# Side-chain replacements in an antibody Fv against an inhibitor I9 domain

The target was an inhibitor I9 domain-containing protein from Pezizomycotina fungi, and the sequence used may represent a single domain of it. The modelled site covered helical segments, neighbouring strand residues and a loop, with several acidic side chains among them.

Target sequence: MPTYIVTCKDDASPEQVESAKQHAKDQGGKITHEYSLIKGFAVEYPNDAVQTLESHEHIQTVEADQEVRTQ

Starting Fv: VH: QVQLVQSGAEVKKPGASVKVSCKASGYTFDLKNINWMRQAPGQGLEWMGWIARLIRMSKYADKFQGRVTFTLDTSISTAYMELSRLRSDDTAVYYCARLVYYDGSLISYWGQGTLVTVSS VL: DVVMTQSPLSLPVTLGQPASISCRSSQSVLNYYGTNYLHWYLQKPGQSPQLLIYKASNRASGVPDRFSGSGSGTDFTLKISRVEAEDVGVYYCMQDLLGLITFGQGTKLEIK

Here is the predicted structure of the unmutated complex.
Amino acid sequence: MPTYIVTCKDDASPEQVESAKQHAKDQGGKITHEYSLIKGFAVEYPNDAVQTLESHEHIQTVEADQEVRTQ
Amino acid sequence: QVQLVQSGAEVKKPGASVKVSCKASGYTFDLKNINWMRQAPGQGLEWMGWIARLIRMSKYADKFQGRVTFTLDTSISTAYMELSRLRSDDTAVYYCARLVYYDGSLISYWGQGTLVTVSS
Amino acid sequence: DVVMTQSPLSLPVTLGQPASISCRSSQSVLNYYGTNYLHWYLQKPGQSPQLLIYKASNRASGVPDRFSGSGSGTDFTLKISRVEAEDVGVYYCMQDLLGLITFGQGTKLEIK
Repeated sequence: MPTYIVTCKDDASPEQVESAKQHAKDQGGKITHEYSLIKGFAVEYPNDAVQTLESHEHIQTVEADQEVRTQ
Repeated sequence: QVQLVQSGAEVKKPGASVKVSCKASGYTFDLKNINWMRQAPGQGLEWMGWIARLIRMSKYADKFQGRVTFTLDTSISTAYMELSRLRSDDTAVYYCARLVYYDGSLISYWGQGTLVTVSS
Repeated sequence: DVVMTQSPLSLPVTLGQPASISCRSSQSVLNYYGTNYLHWYLQKPGQSPQLLIYKASNRASGVPDRFSGSGSGTDFTLKISRVEAEDVGVYYCMQDLLGLITFGQGTKLEIK
């Protein structure tokens, strides 16, 4: 499954960030990292379902893992 | 107040194309993913696919692959669906919709529908 | 592919009587964490579909408590305890698990 980097809106509460992570998990995603400096997380997520990440009100950005897979 | 407002009804001949617009409005509304559905007269709802703004991807149902294109113009908060090589069985009401999850609750926003009639 | 099958497809009901609509999915719509991604919509004549029930059993905002949903996995039921004239229309079950959307065929509720 591809990895996506998800950020929440600047005004999201800690509870709203947790809601976004739970939404991703409910849709079959696996949280692989939680960021301390931004309101965001990395999630392994089915490519066919990626649009459902955008259905959560508090999610602001979704980006595919942009690292080149050099290995 | 969030609204999805679609373009007006259209009459087309077989072989033509149609482009339906879906404009989002509302102070806090964030046009992100949009699903497109259609409904032929007297028939059920049929999913056509989605476009996802944040990740810049689209998915089309197999039936429409190769004939439908979804686009967005973020500067005017408008989604578009274009269906080409129209035939009479493409006569339907076309809907845009956004499904939004708020803390586990679902809110479903639908446009008012656009009637597309394909007749010779 | 998830196929949603509704029963009945036509439902004439006397005002004030109960109504029940069944929806069966070809695959489970229950996610790993125990949530059913099965929703019910009503399309009143001449209108866009409106959400009635989300996640199998939760009423959407403004939906009267005479509407209830139940079921899990593959078998779901929408019930109306007392049908009113405003309940006329076509009822759809819908699943959106893993980003795919599938509707049932619709159940047309009419007052007889």

The VH chain mainly faced the target stretch from Asp48 to Val62, while VL lay against a helix end around target Asp26 and Gln27. Numbering is sequential along each chain and follows no antibody scheme. All structures and binding outcomes here were predicted by computer, not measured. Each trial was compared with the template, meaning the best design up to that point.

## Trial 1: VH R53I

VH Arg53 in CDR-H2, whose backbone hydrogen-bonded to target Glu54, was replaced with isoleucine. Predicted affinity fell, and the starting design remained the template. The variant could not be placed reliably on the target. Although the original contact used only the main chain, a β-branched residue may have disturbed the loop shape that presented it.

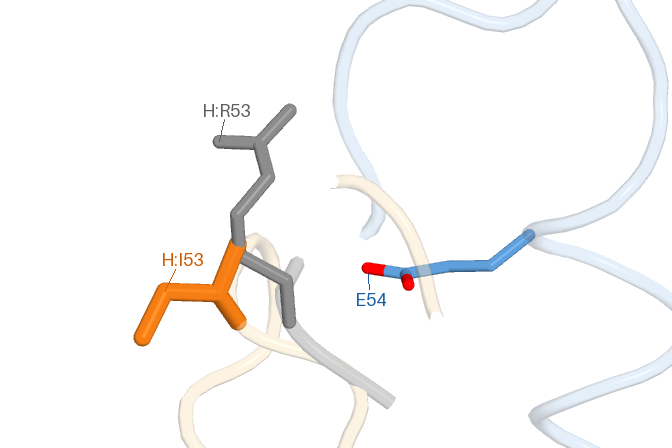
VH R53I beside target Glu54, with the old side chain in gray, the new one in orange and the target in blue. Here and below, any dashes link polar atoms that lie close in one sampled model; some don't hold up in repeat predictions, and the text doesn't count them.

## Trial 2: VL L97F

Phenylalanine replaced VL Leu97, a CDR-L3 residue that only grazed target Gln27. The calculation favored the change, and it entered the template. The ring made just marginal contact with target Asp26 and Gln27, but VH Asn35 gained a hydrogen bond to target Gln51 and VH Tyr102 met target His58. The benefit was therefore probably indirect, perhaps through a small shift in how the Fv sat.

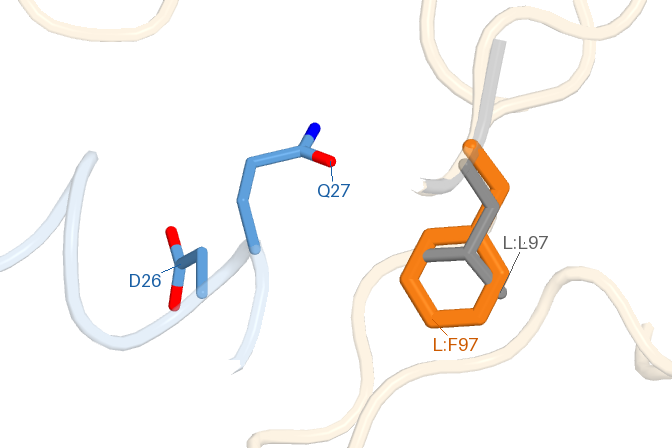
VL L97F with target Asp26 and Gln27.

## Trial 3: VL L98W

VL Leu98 rested against target Gln27 and hydrogen-bonded to it through its own backbone. With tryptophan there, predicted affinity was lower, so leucine stayed. No dependable complex emerged, and one possibility is that the indole was too bulky for this close approach.

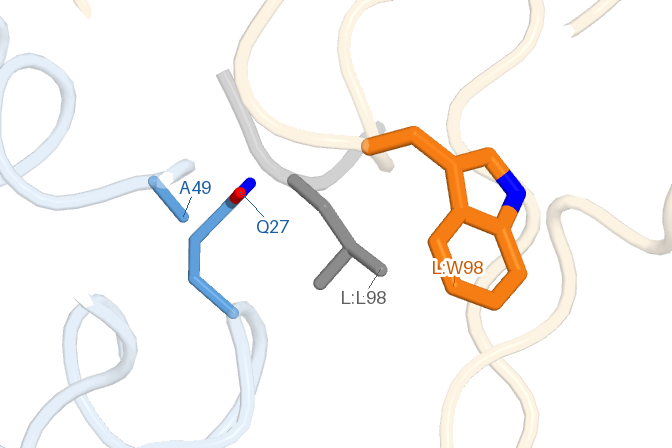
VL L98W near target Gln27 and Ala49.

## Trial 4: VH I55W

Tryptophan was tried in place of VH Ile55, which contacted target Tyr4, Val50, Val62, Glu63 and Ala64 while its backbone bonded to target Glu54. The calculation disfavored it, and isoleucine was retained. The variant's binding geometry was uncertain. Isoleucine probably fitted this largely hydrophobic patch closely enough to leave little room for a fused ring.

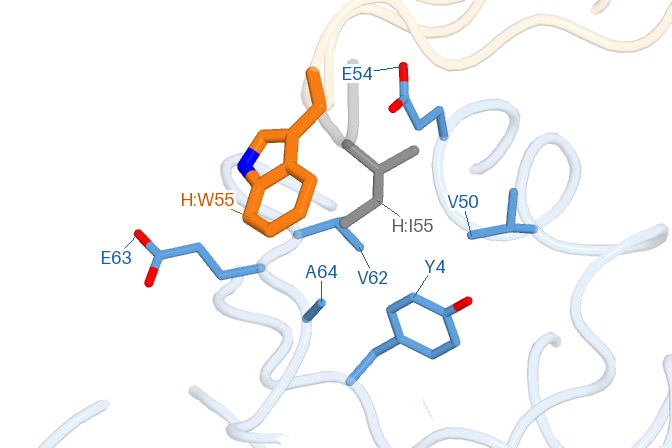
VH I55W laid onto the earlier design's pose, among target Tyr4, Val50, Glu54, Val62, Glu63 and Ala64.

## Trial 5: VL Y37S

In CDR-L1, VL Tyr37 lay against target Gln27. Replacing it with serine lowered predicted affinity, and the template was unchanged. The model gave no trustworthy arrangement to inspect, but serine was presumably too short to cover the surface that the ring had reached.

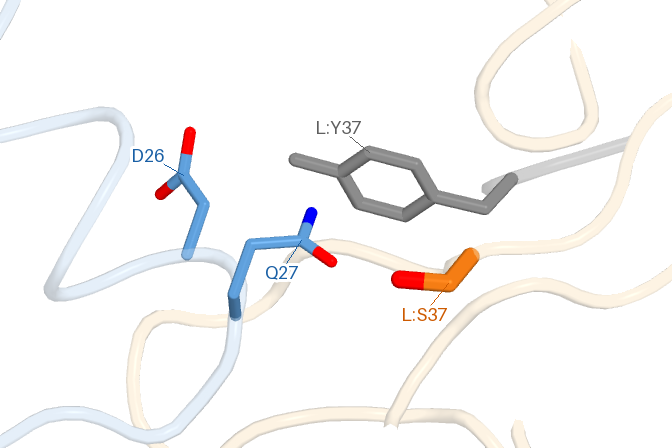
VL Y37S opposite target Asp26 and Gln27.

## Trial 6: VH D30T

VH Asp30 in CDR-H1, which brushed target Lys9, became threonine. Predicted affinity was about the same, and the template kept aspartate. Threonine made no persistent target contact, while VH Lys32 gained a hydrogen bond to the backbone of target Glu54. The position seemed peripheral, with its negative charge contributing little.

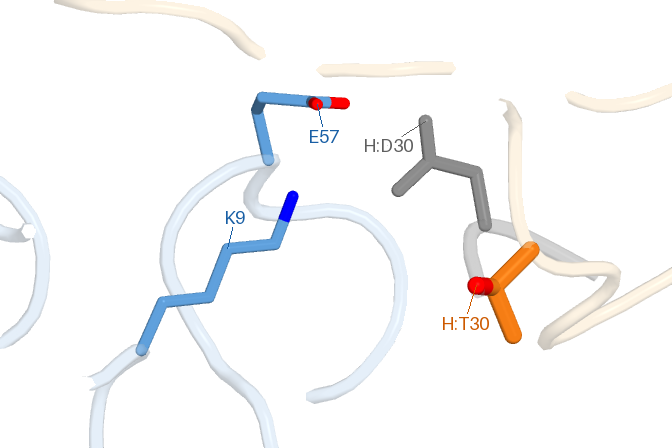
VH D30T with target Lys9 and Glu57.

## Trial 7: VH A52Y

Tyrosine replaced VH Ala52, which sat against target Gln51 and Glu54. Predicted affinity fell sharply, and the replacement was dropped. The variant had no well-defined position on the target. Where a residue as small as alanine already touches its partner, spare room is often scarce, so the ring probably obstructed the approach of CDR-H2.

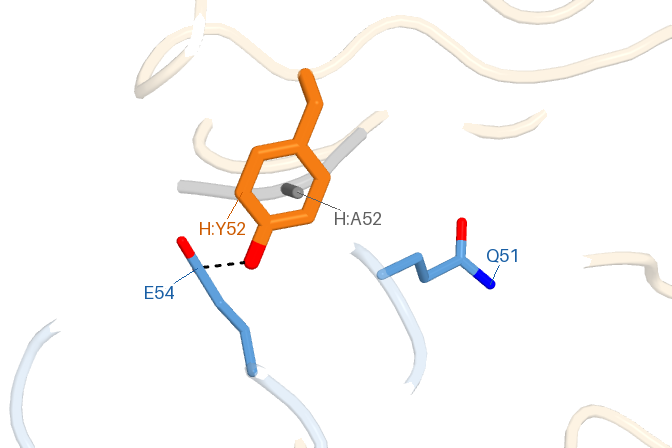
VH A52Y beside target Gln51 and Glu54.

## Trial 8: VL N31S

VL Asn31 touched target Asp26 and hydrogen-bonded to both its side chain and its backbone. With serine in its place, predicted affinity was much higher, and this variant became the template.

Serine kept the side-chain bond but not the backbone one, and nearby VL Thr35 now also bonded to target Asp26. Elsewhere, VH Ala52 lost contact with target Gln51. The shorter residue may have let CDR-L1 arrange its hydroxyls, which are good hydrogen-bond donors, around the carboxylate.

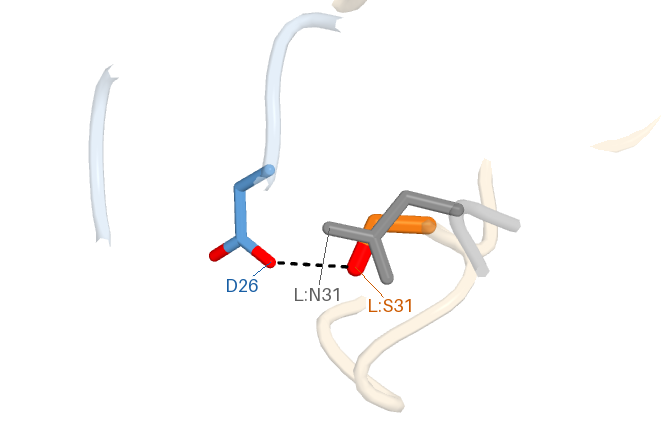
VL N31S facing target Asp26.

## Trial 9: VL T35D

VL Thr35, now hydrogen-bonded to target Asp26, was changed to aspartate. The replacement was disfavored by the calculation and was not kept. It put a carboxylate close to that of target Asp26, so the likely cost was the exchange of a hydrogen bond for charge repulsion.

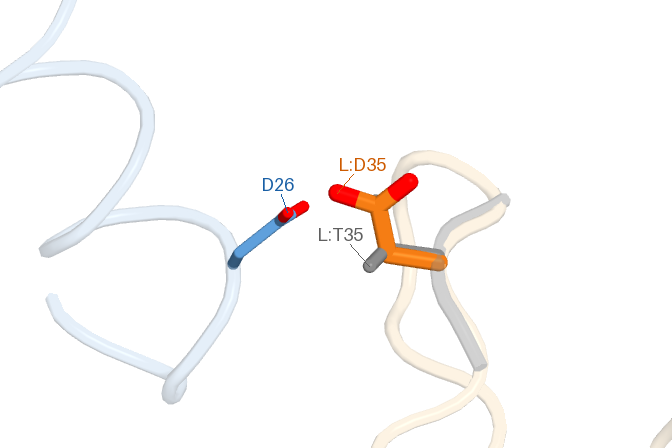
VL T35D next to target Asp26.

## Trial 10: VL Y33V

Valine replaced VL Tyr33, which lay across target Gln22, Lys25 and Asp26. A large fall in predicted affinity followed, and tyrosine stayed. Valine reached only target Asp26. VL Ser31 also lost its hydrogen bond to that residue, and VH Ile55 lost contact with target Glu63. The ring probably both covered the helix surface and steadied its own loop.

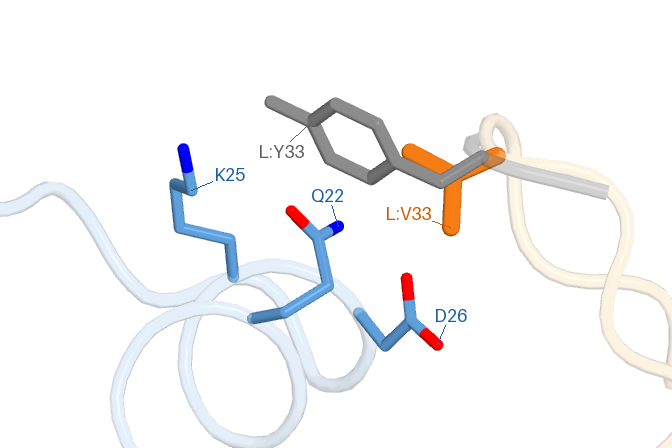
VL Y33V along target Gln22, Lys25 and Asp26.

## Trial 11: VH K32S

VH Lys32 leaned on target Glu54 and hydrogen-bonded to the backbone of target His56, Glu57 and Ile59, though it also sat near the positive charge of target Lys9. Serine here gave much lower predicted affinity and was discarded. The model did not settle on a binding mode. Lysine's reach to the loop carbonyls apparently mattered more than any repulsion it suffered.

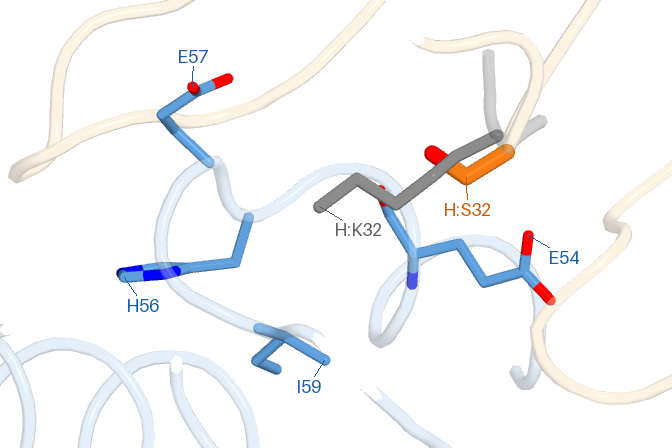
VH K32S laid onto the earlier design's pose, with target Glu54, His56, Glu57 and Ile59.

## Trial 12: VH N33S

Serine took the place of VH Asn33, which hydrogen-bonded to target Gln51 and met target Glu54 through packing and a backbone bond. Predicted affinity fell, leaving asparagine in the template. Serine preserved those interactions, so the local contacts did not explain the result. VH Arg98 did lose a hydrogen bond to the backbone of target Glu54, which may have outweighed the renewed contact of VH Ala52 with target Gln51.

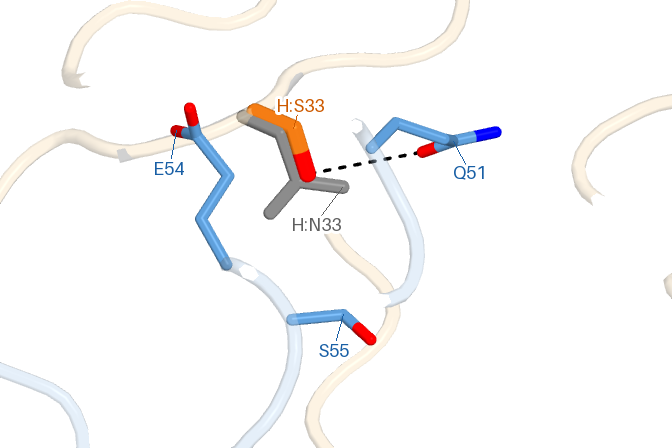
VH N33S with target Gln51, Glu54 and Ser55.

## Trial 13: VH Y101P

In CDR-H3, VH Tyr101 contacted target His23 and Ser55, and its main chain paired with that of target Ser55 and Glu57. Proline at this position was strongly disfavored by the calculation and was not carried forward.

Proline only skimmed target Ser55 and Glu57. Surrounding contacts shifted too, including loss of the bond from VH Asn35 to target Gln51. Proline lacks an amide hydrogen and restricts the backbone, which probably broke the pairing, although removing the aromatic ring may also have contributed.

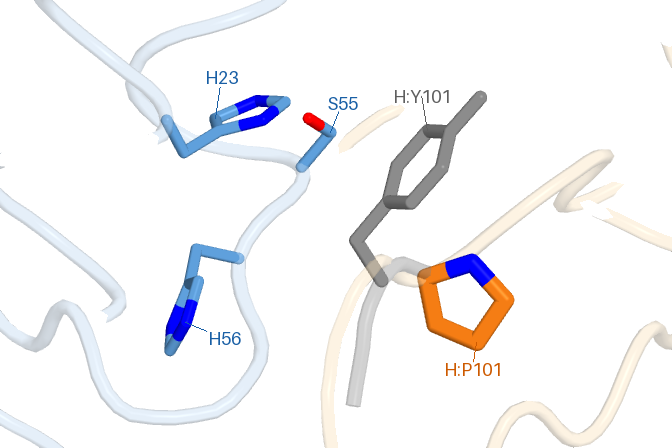
VH Y101P near target His23, Ser55 and His56.

## Trial 14: VH Y102K

VH Tyr102, in contact with target Glu57 and His58, was replaced with lysine. Predicted affinity hardly moved, so the template stood. Lysine still touched target Glu57 but formed no salt bridge. VH Lys32 lost its bond to that residue's backbone, and VH Tyr101 no longer packed against target Ser55. Any attraction from the added charge may have been offset by these losses.

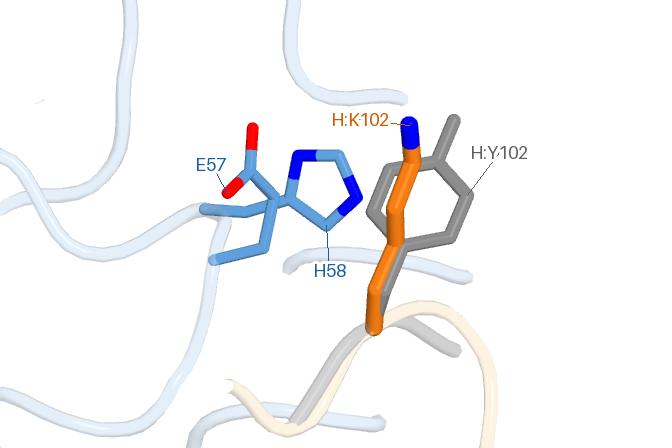
VH Y102K beside target Glu57 and His58.

## Trial 15: VL Y33D

VL Tyr33, spanning target Gln22, Lys25 and Asp26, was this time changed to aspartate. Predicted affinity was far lower, and tyrosine again remained. Aspartate hydrogen-bonded to target Gln22 but brought its negative charge against target Asp26. Since neutral valine had also fared badly, loss of the broad ring was the likely shared cause, with repulsion a possible further penalty here.

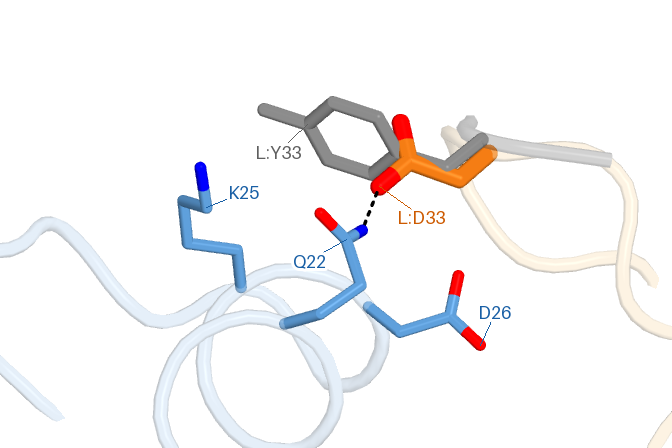
VL Y33D with target Gln22, Lys25 and Asp26.

## Trial 16: VH D103P

Proline replaced VH Asp103, which hydrogen-bonded to target His58. Predicted affinity rose, and the replacement joined the template.

Proline nestled against target Gln16, Ser19 and His58. Among other shifts, VH Tyr101 reached target His56 and VH Ala52 regained target Gln51, while VH Tyr102 left target His58. Broader packing, a stiffer loop or removal of a negative charge near an acidic surface could each have helped. Unlike VH Tyr101, this residue had no main-chain pairing with the target for proline to disrupt.

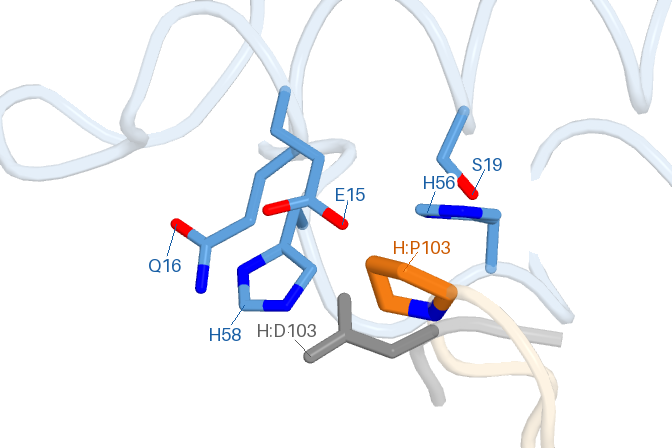
VH D103P among target Glu15, Gln16, Ser19, His56 and His58.

## Trial 17: VH V100Y

VH Val100, which rested on target Glu57, became tyrosine. The calculation disfavored this variant, and valine was kept. The larger side chain still contacted only target Glu57. VH Lys32 traded its bond to the backbone of target Glu57 for one to target Glu54, VH Met57 reached target Asn47, and VH Ala52 lost target Gln51. The ring may have displaced its neighbours without finding a new partner itself.

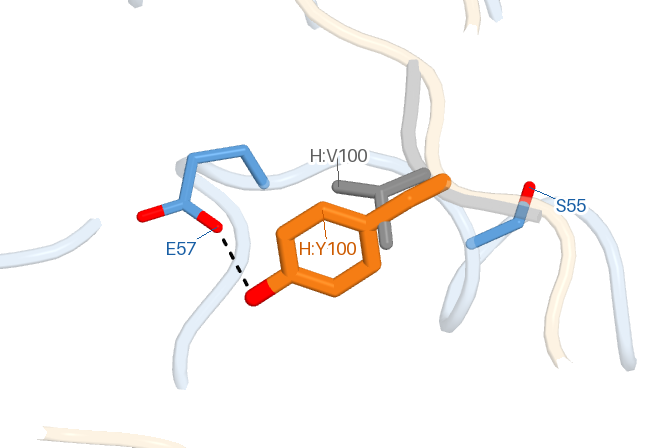
VH V100Y next to target Ser55 and Glu57.

## The resulting design: VL L97F, VL N31S and VH D103P

The best design overall was the template from trial 16, carrying these three replacements. Its predicted affinity was much higher than that of the starting Fv, and its interface was modelled with confidence.

Final Fv: VH: QVQLVQSGAEVKKPGASVKVSCKASGYTFDLKNINWMRQAPGQGLEWMGWIARLIRMSKYADKFQGRVTFTLDTSISTAYMELSRLRSDDTAVYYCARLVYYPGSLISYWGQGTLVTVSS VL: DVVMTQSPLSLPVTLGQPASISCRSSQSVLSYYGTNYLHWYLQKPGQSPQLLIYKASNRASGVPDRFSGSGSGTDFTLKISRVEAEDVGVYYCMQDFLGLITFGQGTKLEIK

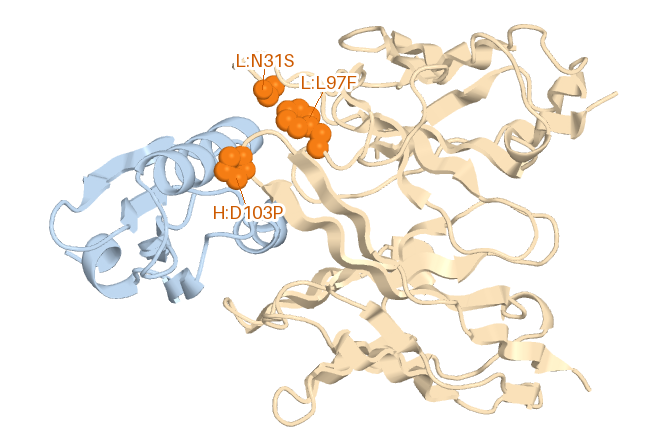
The whole final complex, with the target in pale blue, the binder in pale orange and the side chains that differ from the start as orange spheres.

## What this target wants from a binder

Around target Asp26 and Gln27, the predictions favored small hydroxyl donors supported by aromatic rings: serine at VL 31, threonine at VL 35 and tyrosines at VL 33 and 37. In CDR-L3, they preferred phenylalanine to leucine at VL 97, and leucine to tryptophan at VL 98.

From target Gln51 to Ile59, much of the modelled interface relied on hydrogen bonds involving the main chain. The calculation favored a long lysine donor at VH 32, asparagine at VH 33, arginine at VH 53 and tyrosine, with its backbone free to pair, at VH 101. For packing, it preferred compact nonpolar residues: alanine at VH 52, isoleucine at VH 55 on the patch formed by target Tyr4, Val50 and Val62, valine at VH 100 and proline at VH 103. VH 30 and 102 each tolerated the one alternative tried.

The changes to avoid, according to the predictions, were carboxylates beside target Asp26, large rings at closely fitted positions, shortening of VH Lys32 or the contacting CDR-L1 tyrosines, and proline where the binder's backbone paired with the target's.